# A nanobody against a Hydra splicing factor

The target was splicing factor, arginine/serine-rich 19-like, from Hydra vulgaris.

Target sequence: MKERSENMGSSKPKSTDYLMRRAKVEEQMKRVLKVYFKNREITKEEYKNILKKAVPQVTLSDSPIIPAKIQSLMTKFVRKCKGQRLREDKKSTKTATKTATKTKKEFAEQQR

Starting nanobody, numbered sequentially along the chain: EVQLVESGGGLVQPGGSLRLSCAASGYTISTRAVGWYRQAPGKGREFVAAISWSGTTYYADSVKGRFTISRDNSKNTVYLQMNSLRAEDTAVYYCAAFGLDVDDSDYWGQGTQVTVSS

Co-folded model of the target and the binder:
Amino acid sequence: MKERSENMGSSKPKSTDYLMRRAKVEEQMKRVLKVYFKNREITKEEYKNILKKAVPQVTLSDSPIIPAKIQSLMTKFVRKCKGQRLREDKKSTKTATKTATKTKKEFAEQQR
Amino acid sequence: EVQLVESGGGLVQPGGSLRLSCAASGYTISTRAVGWYRQAPGKGREFVAAISWSGTTYYADSVKGRFTISRDNSKNTVYLQMNSLRAEDTAVYYCAAFGLDVDDSDYWGQGTQVTVSS
Repeated sequence: MKERSENMGSSKPKSTDYLMRRAKVEEQMKRVLKVYFKNREITKEEYKNILKKAVPQVTLSDSPIIPAKIQSLMTKFVRKCKGQRLREDKKSTKTATKTATKTKKEFAEQQR
Repeated sequence: EVQLVESGGGLVQPGGSLRLSCAASGYTISTRAVGWYRQAPGKGREFVAAISWSGTTYYADSVKGRFTISRDNSKNTVYLQMNSLRAEDTAVYYCAAFGLDVDDSDYWGQGTQVTVSS
């Protein structure tokens, strides 16, 4: 038997793309988010937090990486951060019931 | 009310095996990507493995060939089979289910300890 050859009986195992896919997703997201940060629409901490949430969401979705969809998604994250900050600035008579960020939803993106 | 619960952690010798389970309640796990992460004391949380809703698997380089992720939709559960365990695999292992849009919540389990003692 060859030495643990992974290439022999197989087309590519799907697992080999994680780091490259993550890097591409992250690069595209940073490109959009840097504009919002430069324009002072988000803070540095919000920038980091958006990436922390969104990178795995897109990386592991198996969806094609399309710049226009990445841009739309980043715009939605920025809008959500702004809304949260405004509520917290108003003293947060908030309803701390995990308002938001953990709402389940089916995004079973299968291809259509 | 949505919950992810990990189980299957424990103490094992180097070279041994464990199978972790991540069971979901309150929603259907098959519509999301599910990942395993681990955190050793004093370190950040690192990616281990994931399975997309379509069945594509992803692995960190450090675990390829030793760990296998799988999903059983009929049991609403994702598994991580860990073989050939090493001391550096010692960590708390967390499962997470990721949303697909801004308003989708991500869910995290509370973690299960894996200790590989020499």

All structures and binding outcomes here were computed from models of the complex, and none was measured.

## CDR1 and the contacts around target Leu60

Predicted binding after R32D was far worse than that of the starting design. The binder's Arg32, in CDR1, had no steady contact with the target, yet with aspartate there the complex could not be modelled confidently. The contacts did not explain this, although the charge reversal may have acted indirectly.

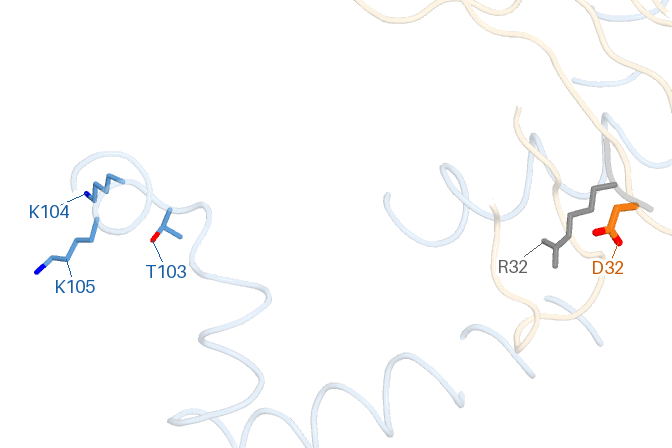
R32D near target Thr103, Lys104 and Lys105, with the old side chain gray, the new one orange and target residues blue. Throughout, dashed lines are the polar contacts of just the one model drawn; the discussion ignores those that don't recur across predictions.

The next step tried R32Y/A50L/F98Y, and modelled binding dropped sharply, with no reliable pose. The binder's Ala50 in CDR2 had rested against target Leu60, and its Phe98 in CDR3 against Pro56 and Leu60. Leucine at 50 may have crowded this hydrophobic patch, but the three effects could not be separated.

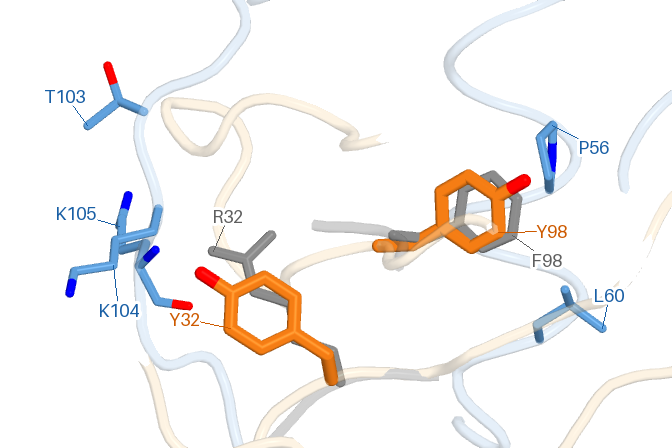
F98Y and R32Y laid onto the earlier pose, with target Pro56, Leu60 and Thr103 to Lys105.

With Y27N/Y58V/V102A, the nanobody was expected to bind far worse, and its placement became uncertain. Its Tyr27 had no persistent contact, but its Tyr58 had lain against target Tyr18, Arg21 and Leu60 and hydrogen-bonded to Asp62. Its Val102 had nestled against target Lys76, Phe77 and Lys80. Shrinking both side chains plausibly removed packing at two sites.

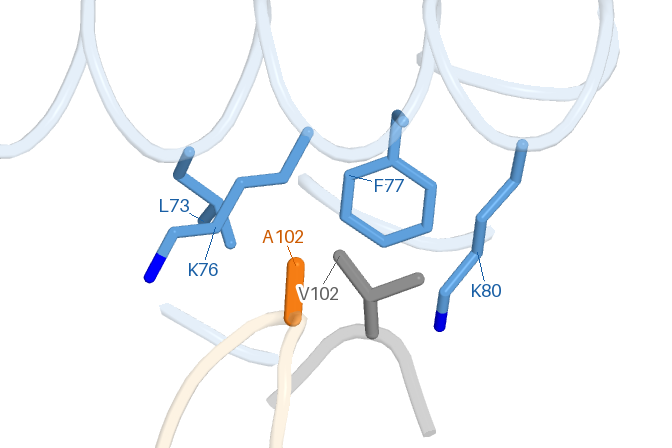
V102A beside target Leu73, Lys76, Phe77 and Lys80.

For Y58Q/V102Q/D104N, predicted binding strength fell steeply, again without a dependable pose. The binder's Asp104 had no steady partner, so I suspected the glutamines, which put flexible polar groups where a ring and a branched hydrocarbon had met the target.

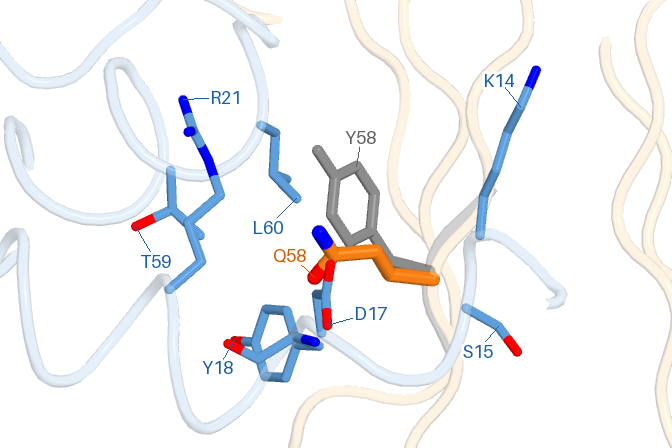
Y58Q laid onto the earlier pose, near target Asp17, Tyr18, Arg21 and Leu60.

## The CDR2 and CDR3 loops

Computed binding after T57G/S105Y/Y107D was worse than that of the best design so far, still the starting nanobody. Binder position 57 lost its light contact with target Lys14 and Ser15, the new Tyr105 only grazed target Lys53, and position 107 had no steady contact before or after. The pose shifted and the binder's Asp61 gained a hydrogen bond to target Ser15, which evidently did not compensate.

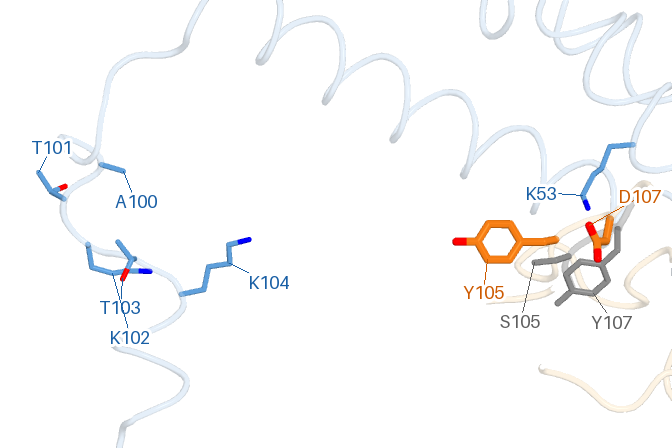
S105Y and Y107D with target Lys53 and Ala100 to Lys104.

When A50V/S52Y/D106Q was tried, binding dropped heavily in the model, and no convincing complex emerged. The binder's Ser52 had sat against target Asp62 and hydrogen-bonded to it, while its Asp106 had only brushed target Lys53. Tyrosine would place the hydroxyl much farther out, and valine would add bulk against target Leu60, so crowding was a reasonable guess.

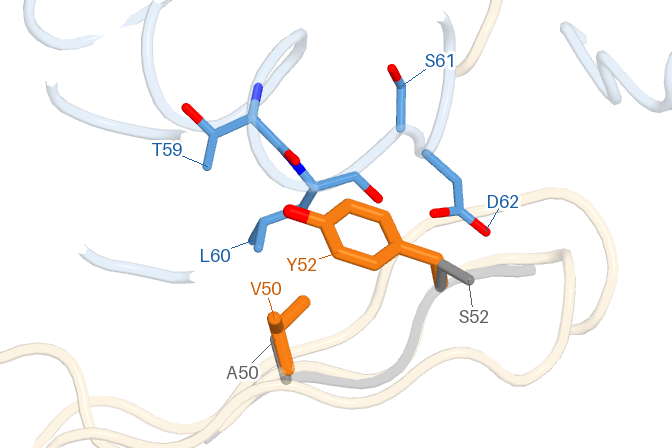
S52Y and A50V laid onto the earlier pose, beside target Thr59, Leu60, Ser61 and Asp62.

With R32Y/T56S/L100P, the nanobody was predicted to bind worse, and its pose was unresolved. Its Thr56 had contacted target Lys14 and Asp62, hydrogen-bonding to the latter, and the backbone of its Leu100 had bonded to target Gln57. Serine keeps the hydroxyl but loses a methyl, while proline removes the backbone NH and restricts the loop. Any of the three mutations could have contributed.

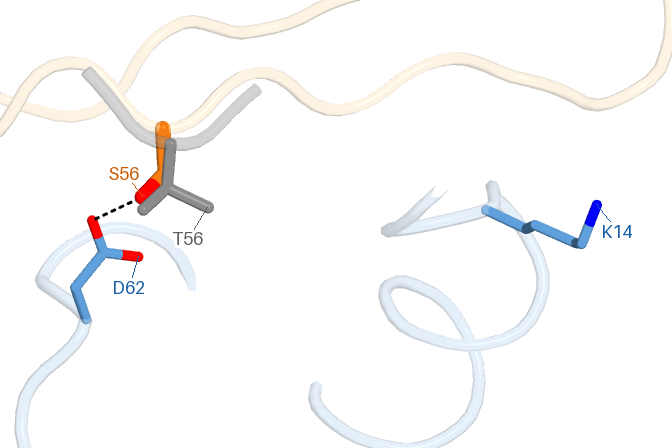
T56S beside target Lys14 and Asp62.

For Y59F/F98P/S105T, the expected strength of binding declined and the pose moved. The binder's Phe59 stayed peripheral, brushing target Thr16 as well as Ser15 and Tyr18, and its Thr105 just reached target Lys53. The clearest loss was at binder position 98, where proline only skimmed target Gln57 and Leu60 instead of covering Pro56 and Leu60.

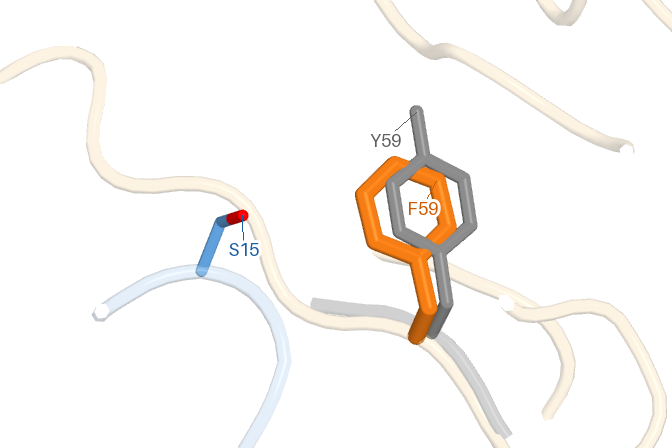
Y59F near target Ser15.

Predicted binding after L100F was on par with that of the best design so far. The pose shifted, and binder position 100 exchanged its backbone hydrogen bond to target Gln57 for packing against Ser61. Gain and loss may have cancelled, and the mutation was not kept.

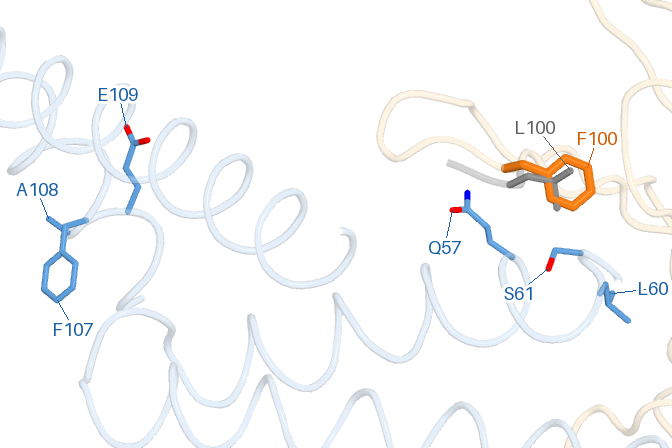
L100F with target Gln57, Leu60, Ser61 and Phe107 to Glu109.

The following step tried S52T/F98Y/D101S, and modelled binding rose. In a shifted pose, the binder's Thr52 kept the hydrogen bond and packing with target Asp62 and also reached Leu60. Its Tyr98 still covered target Pro56 and Leu60, and its Ser101 preserved the backbone bond to target Gln57. Threonine's extra methyl was an attractive explanation, but no variant isolated it. All three mutations were carried forward in the new best design so far.

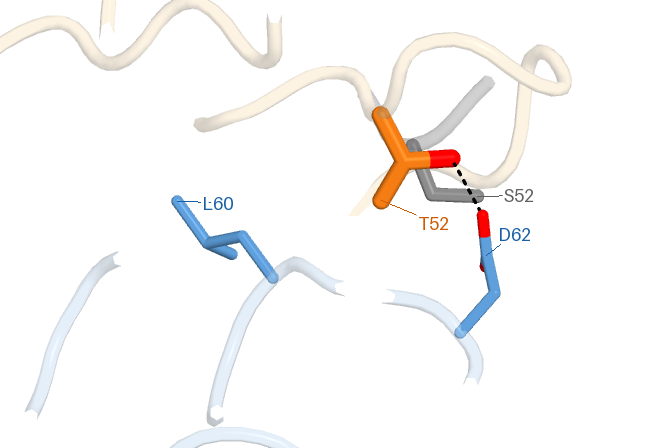
S52T beside target Leu60 and Asp62.

With R32Y added alone, the nanobody was expected to bind worse. Neither arginine nor tyrosine held a steady target contact, so the interface offered no explanation. Since aspartate had also fared poorly here, the binder's Arg32 may have helped through its positive charge or by supporting the loops.

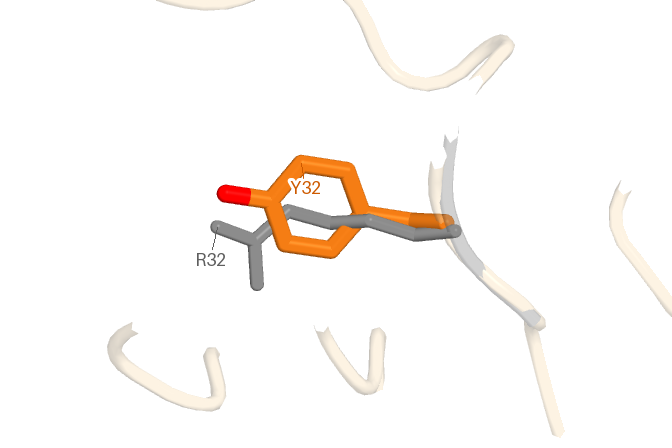
R32Y with the old binder laid onto the new pose and no target residue close enough to be drawn.

## Target Asp62 and its surroundings

For T52I, computed binding strength decreased. The binder's Ile52 lay against target Leu60, Ser61 and Asp62, but could not hydrogen-bond to the carboxylate. Both side chains are beta-branched, so the comparison suggested that threonine's hydroxyl was worth more than additional hydrophobic contact.

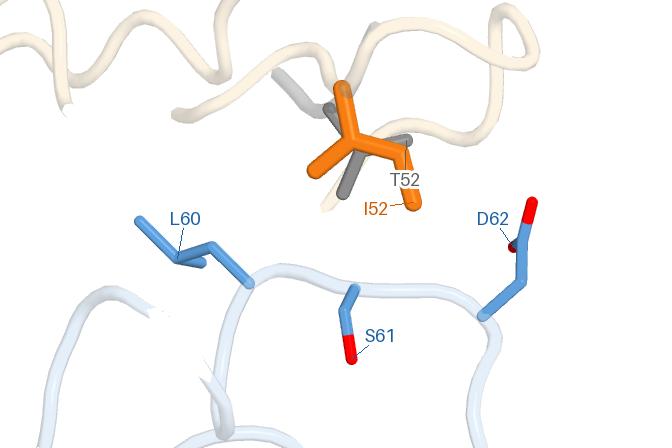
T52I beside target Leu60, Ser61 and Asp62.

Predicted binding after S54V was far worse than that of the best design so far, with no trustworthy pose. The binder's Ser54 had been another hydrogen-bond partner of target Asp62. Valine probably both removed that bond and pressed a bulkier, nonpolar group against the charge.

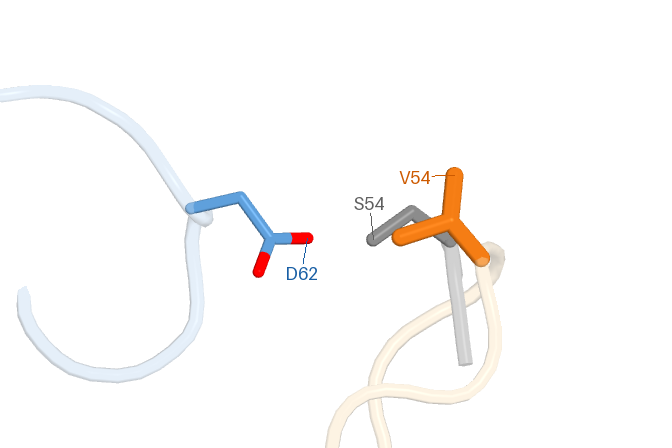
S54V laid onto the earlier pose, beside target Asp62.

When R32Y/T52G/S54E was tried, modelled binding plunged and the nanobody found no settled position. Binder positions 52 and 54 both lost the hydroxyls that had held target Asp62, and glycine also gave up the side chain that met Leu60. R32Y was already unfavorable alone, so the blame could not be apportioned.

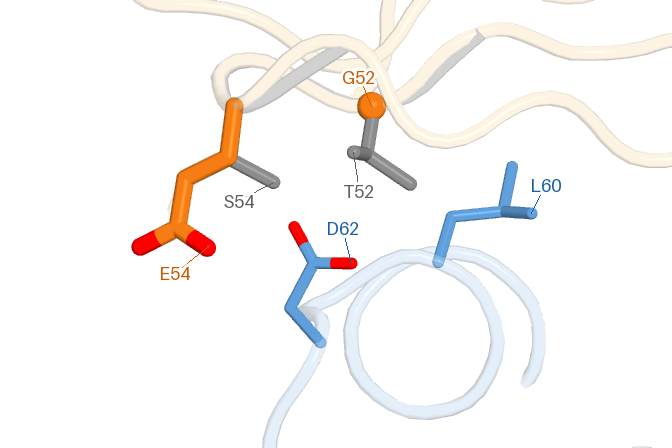
S54E and T52G laid onto the earlier pose, beside target Leu60 and Asp62.

With Y98D, the nanobody was predicted to bind far worse, and no clear pose remained. Its Tyr98 had covered target Pro56 and Leu60, a nonpolar surface poorly suited to a short, charged side chain. Together with the proline variant, this suggested a need for a broad aromatic face.

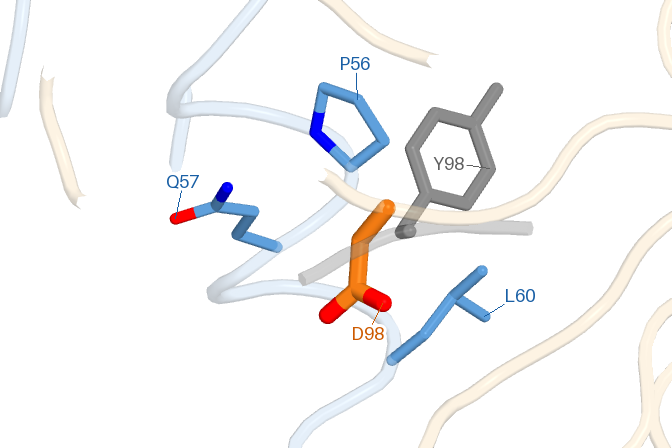
Y98D laid onto the earlier pose, near target Pro56, Gln57 and Leu60.

For Y58L, the expected strength of binding diminished. The binder's Tyr58 had spanned target Tyr18, Arg21 and Leu60, whereas leucine made only glancing contact with Tyr18 and Leu60. The pose shifted, bringing the binder's Lys64 against target Ser15. Hydrophobicity alone seemed unable to replace the ring's reach, consistent with the earlier variants carrying valine or glutamine here.

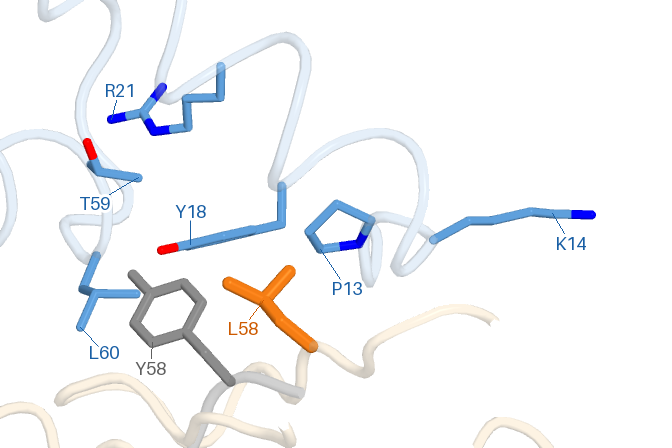
Y58L near target Lys14, Tyr18, Arg21 and Leu60.

Predicted binding after W53Q was better than that of the best design so far, and the mutation was carried forward. The binder's Trp53 had only skimmed target Ser61 and Asp62, and glutamine just brushed Asp62. Around that aspartate, the binder's Ser54 gained packing, Thr52 lost packing, and Thr56 lost its hydrogen bond. These mixed changes did not clearly explain the gain, though shedding a bulky, little-used ring may have let CDR2 settle.

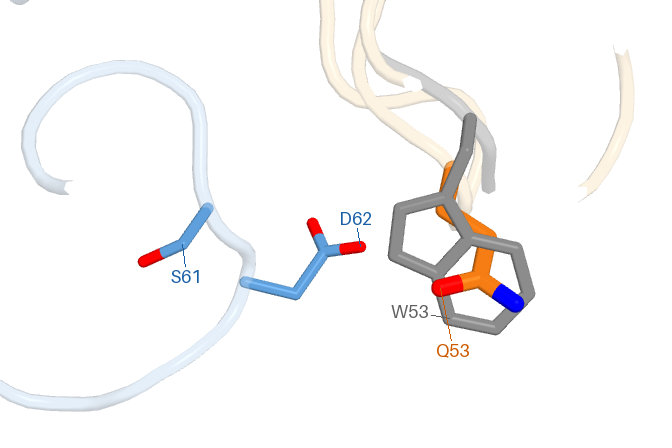
W53Q beside target Ser61 and Asp62.

## Backbone and side-chain hydrogen bonds

The next step tried G99L/S101P/V102I, and binding fell steeply in the model, leaving the pose undetermined. The binder's Gly99 had lightly touched target Gln57, to which its Ser101 made a backbone bond. Its Val102 had fitted against target Lys76, Phe77 and Lys80, with a backbone bond to Lys80. Added bulk and a proline could each have distorted this stretch of CDR3.

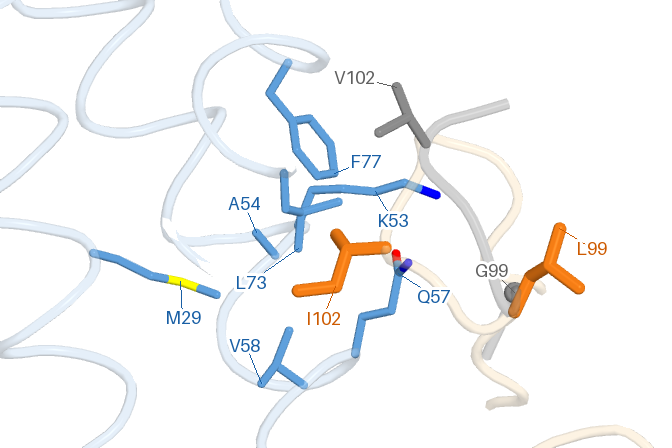
V102I and G99L laid onto the earlier pose, near target Lys53, Gln57, Leu73 and Phe77.

With S54E alone, the nanobody was expected to bind far worse, and it could not be placed reliably. Its Ser54 had sat snugly against target Asp62, bonding through both backbone and side chain. Glutamate would set one negative charge against another. Since valine was also costly, the position appeared to need a small hydrogen-bond donor.

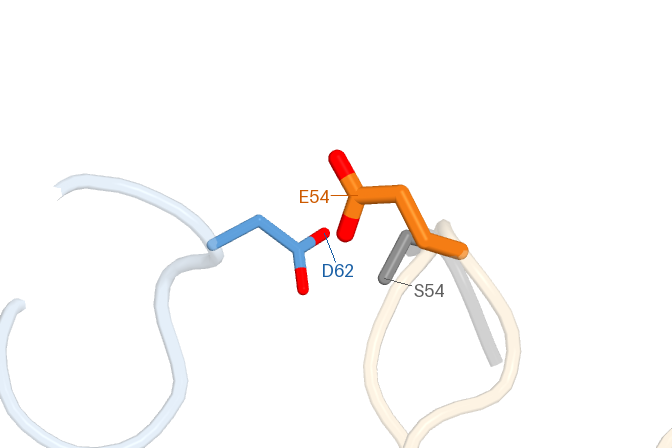
S54E laid onto the earlier pose, beside target Asp62.

## What this target wants from a binder

The best design overall carried S52T/W53Q/F98Y/D101S. It was predicted to bind far better than the start, with a moderately confident interface.

Final nanobody: EVQLVESGGGLVQPGGSLRLSCAASGYTISTRAVGWYRQAPGKGREFVAAITQSGTTYYADSVKGRFTISRDNSKNTVYLQMNSLRAEDTAVYYCAAYGLSVDDSDYWGQGTQVTVSS

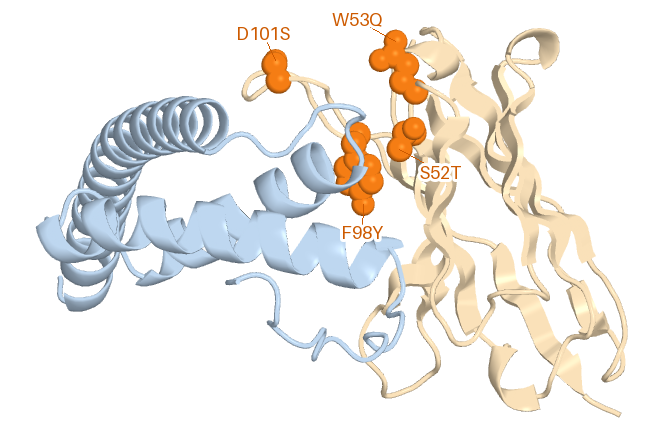
The whole final complex, with the target pale blue, the binder pale orange and side chains differing from the start as orange spheres.

The predictions favored a close fit around target Leu60, which was surrounded by the binder's Ala33, Ala50, Thr52, Tyr58 and Tyr98. Aromatic rings suited binder positions 58 and 98, the first reaching target Asp17, Tyr18 and Arg21, and the second Pro56. The framework added Phe47 against target Tyr18, and Asp61 and Lys64 against target Thr16.

At target Asp62, the models favored small hydroxyl side chains: threonine or serine at binder position 52 and serine at 54. Glutamine did better than tryptophan between them.

In CDR3, the binder's Ser101, Val102 and Asp104 made backbone bonds to target Gln57, Lys80 and Lys53, respectively, with Val102 also against target Lys76 and Phe77. The binder's Asp103 and Asp106 formed salt bridges with target Lys80 and Lys53. Valine and these acids looked well matched, but none was tested singly.

The predictions argued against nonpolar replacements at binder positions 52 and 54, acids at 54 or 98, losing the ring at 58, and replacing Arg32 despite its lack of steady contacts. Prolines in CDR3 and larger residues at 50 also looked unfavorable, although they appeared only alongside other mutations.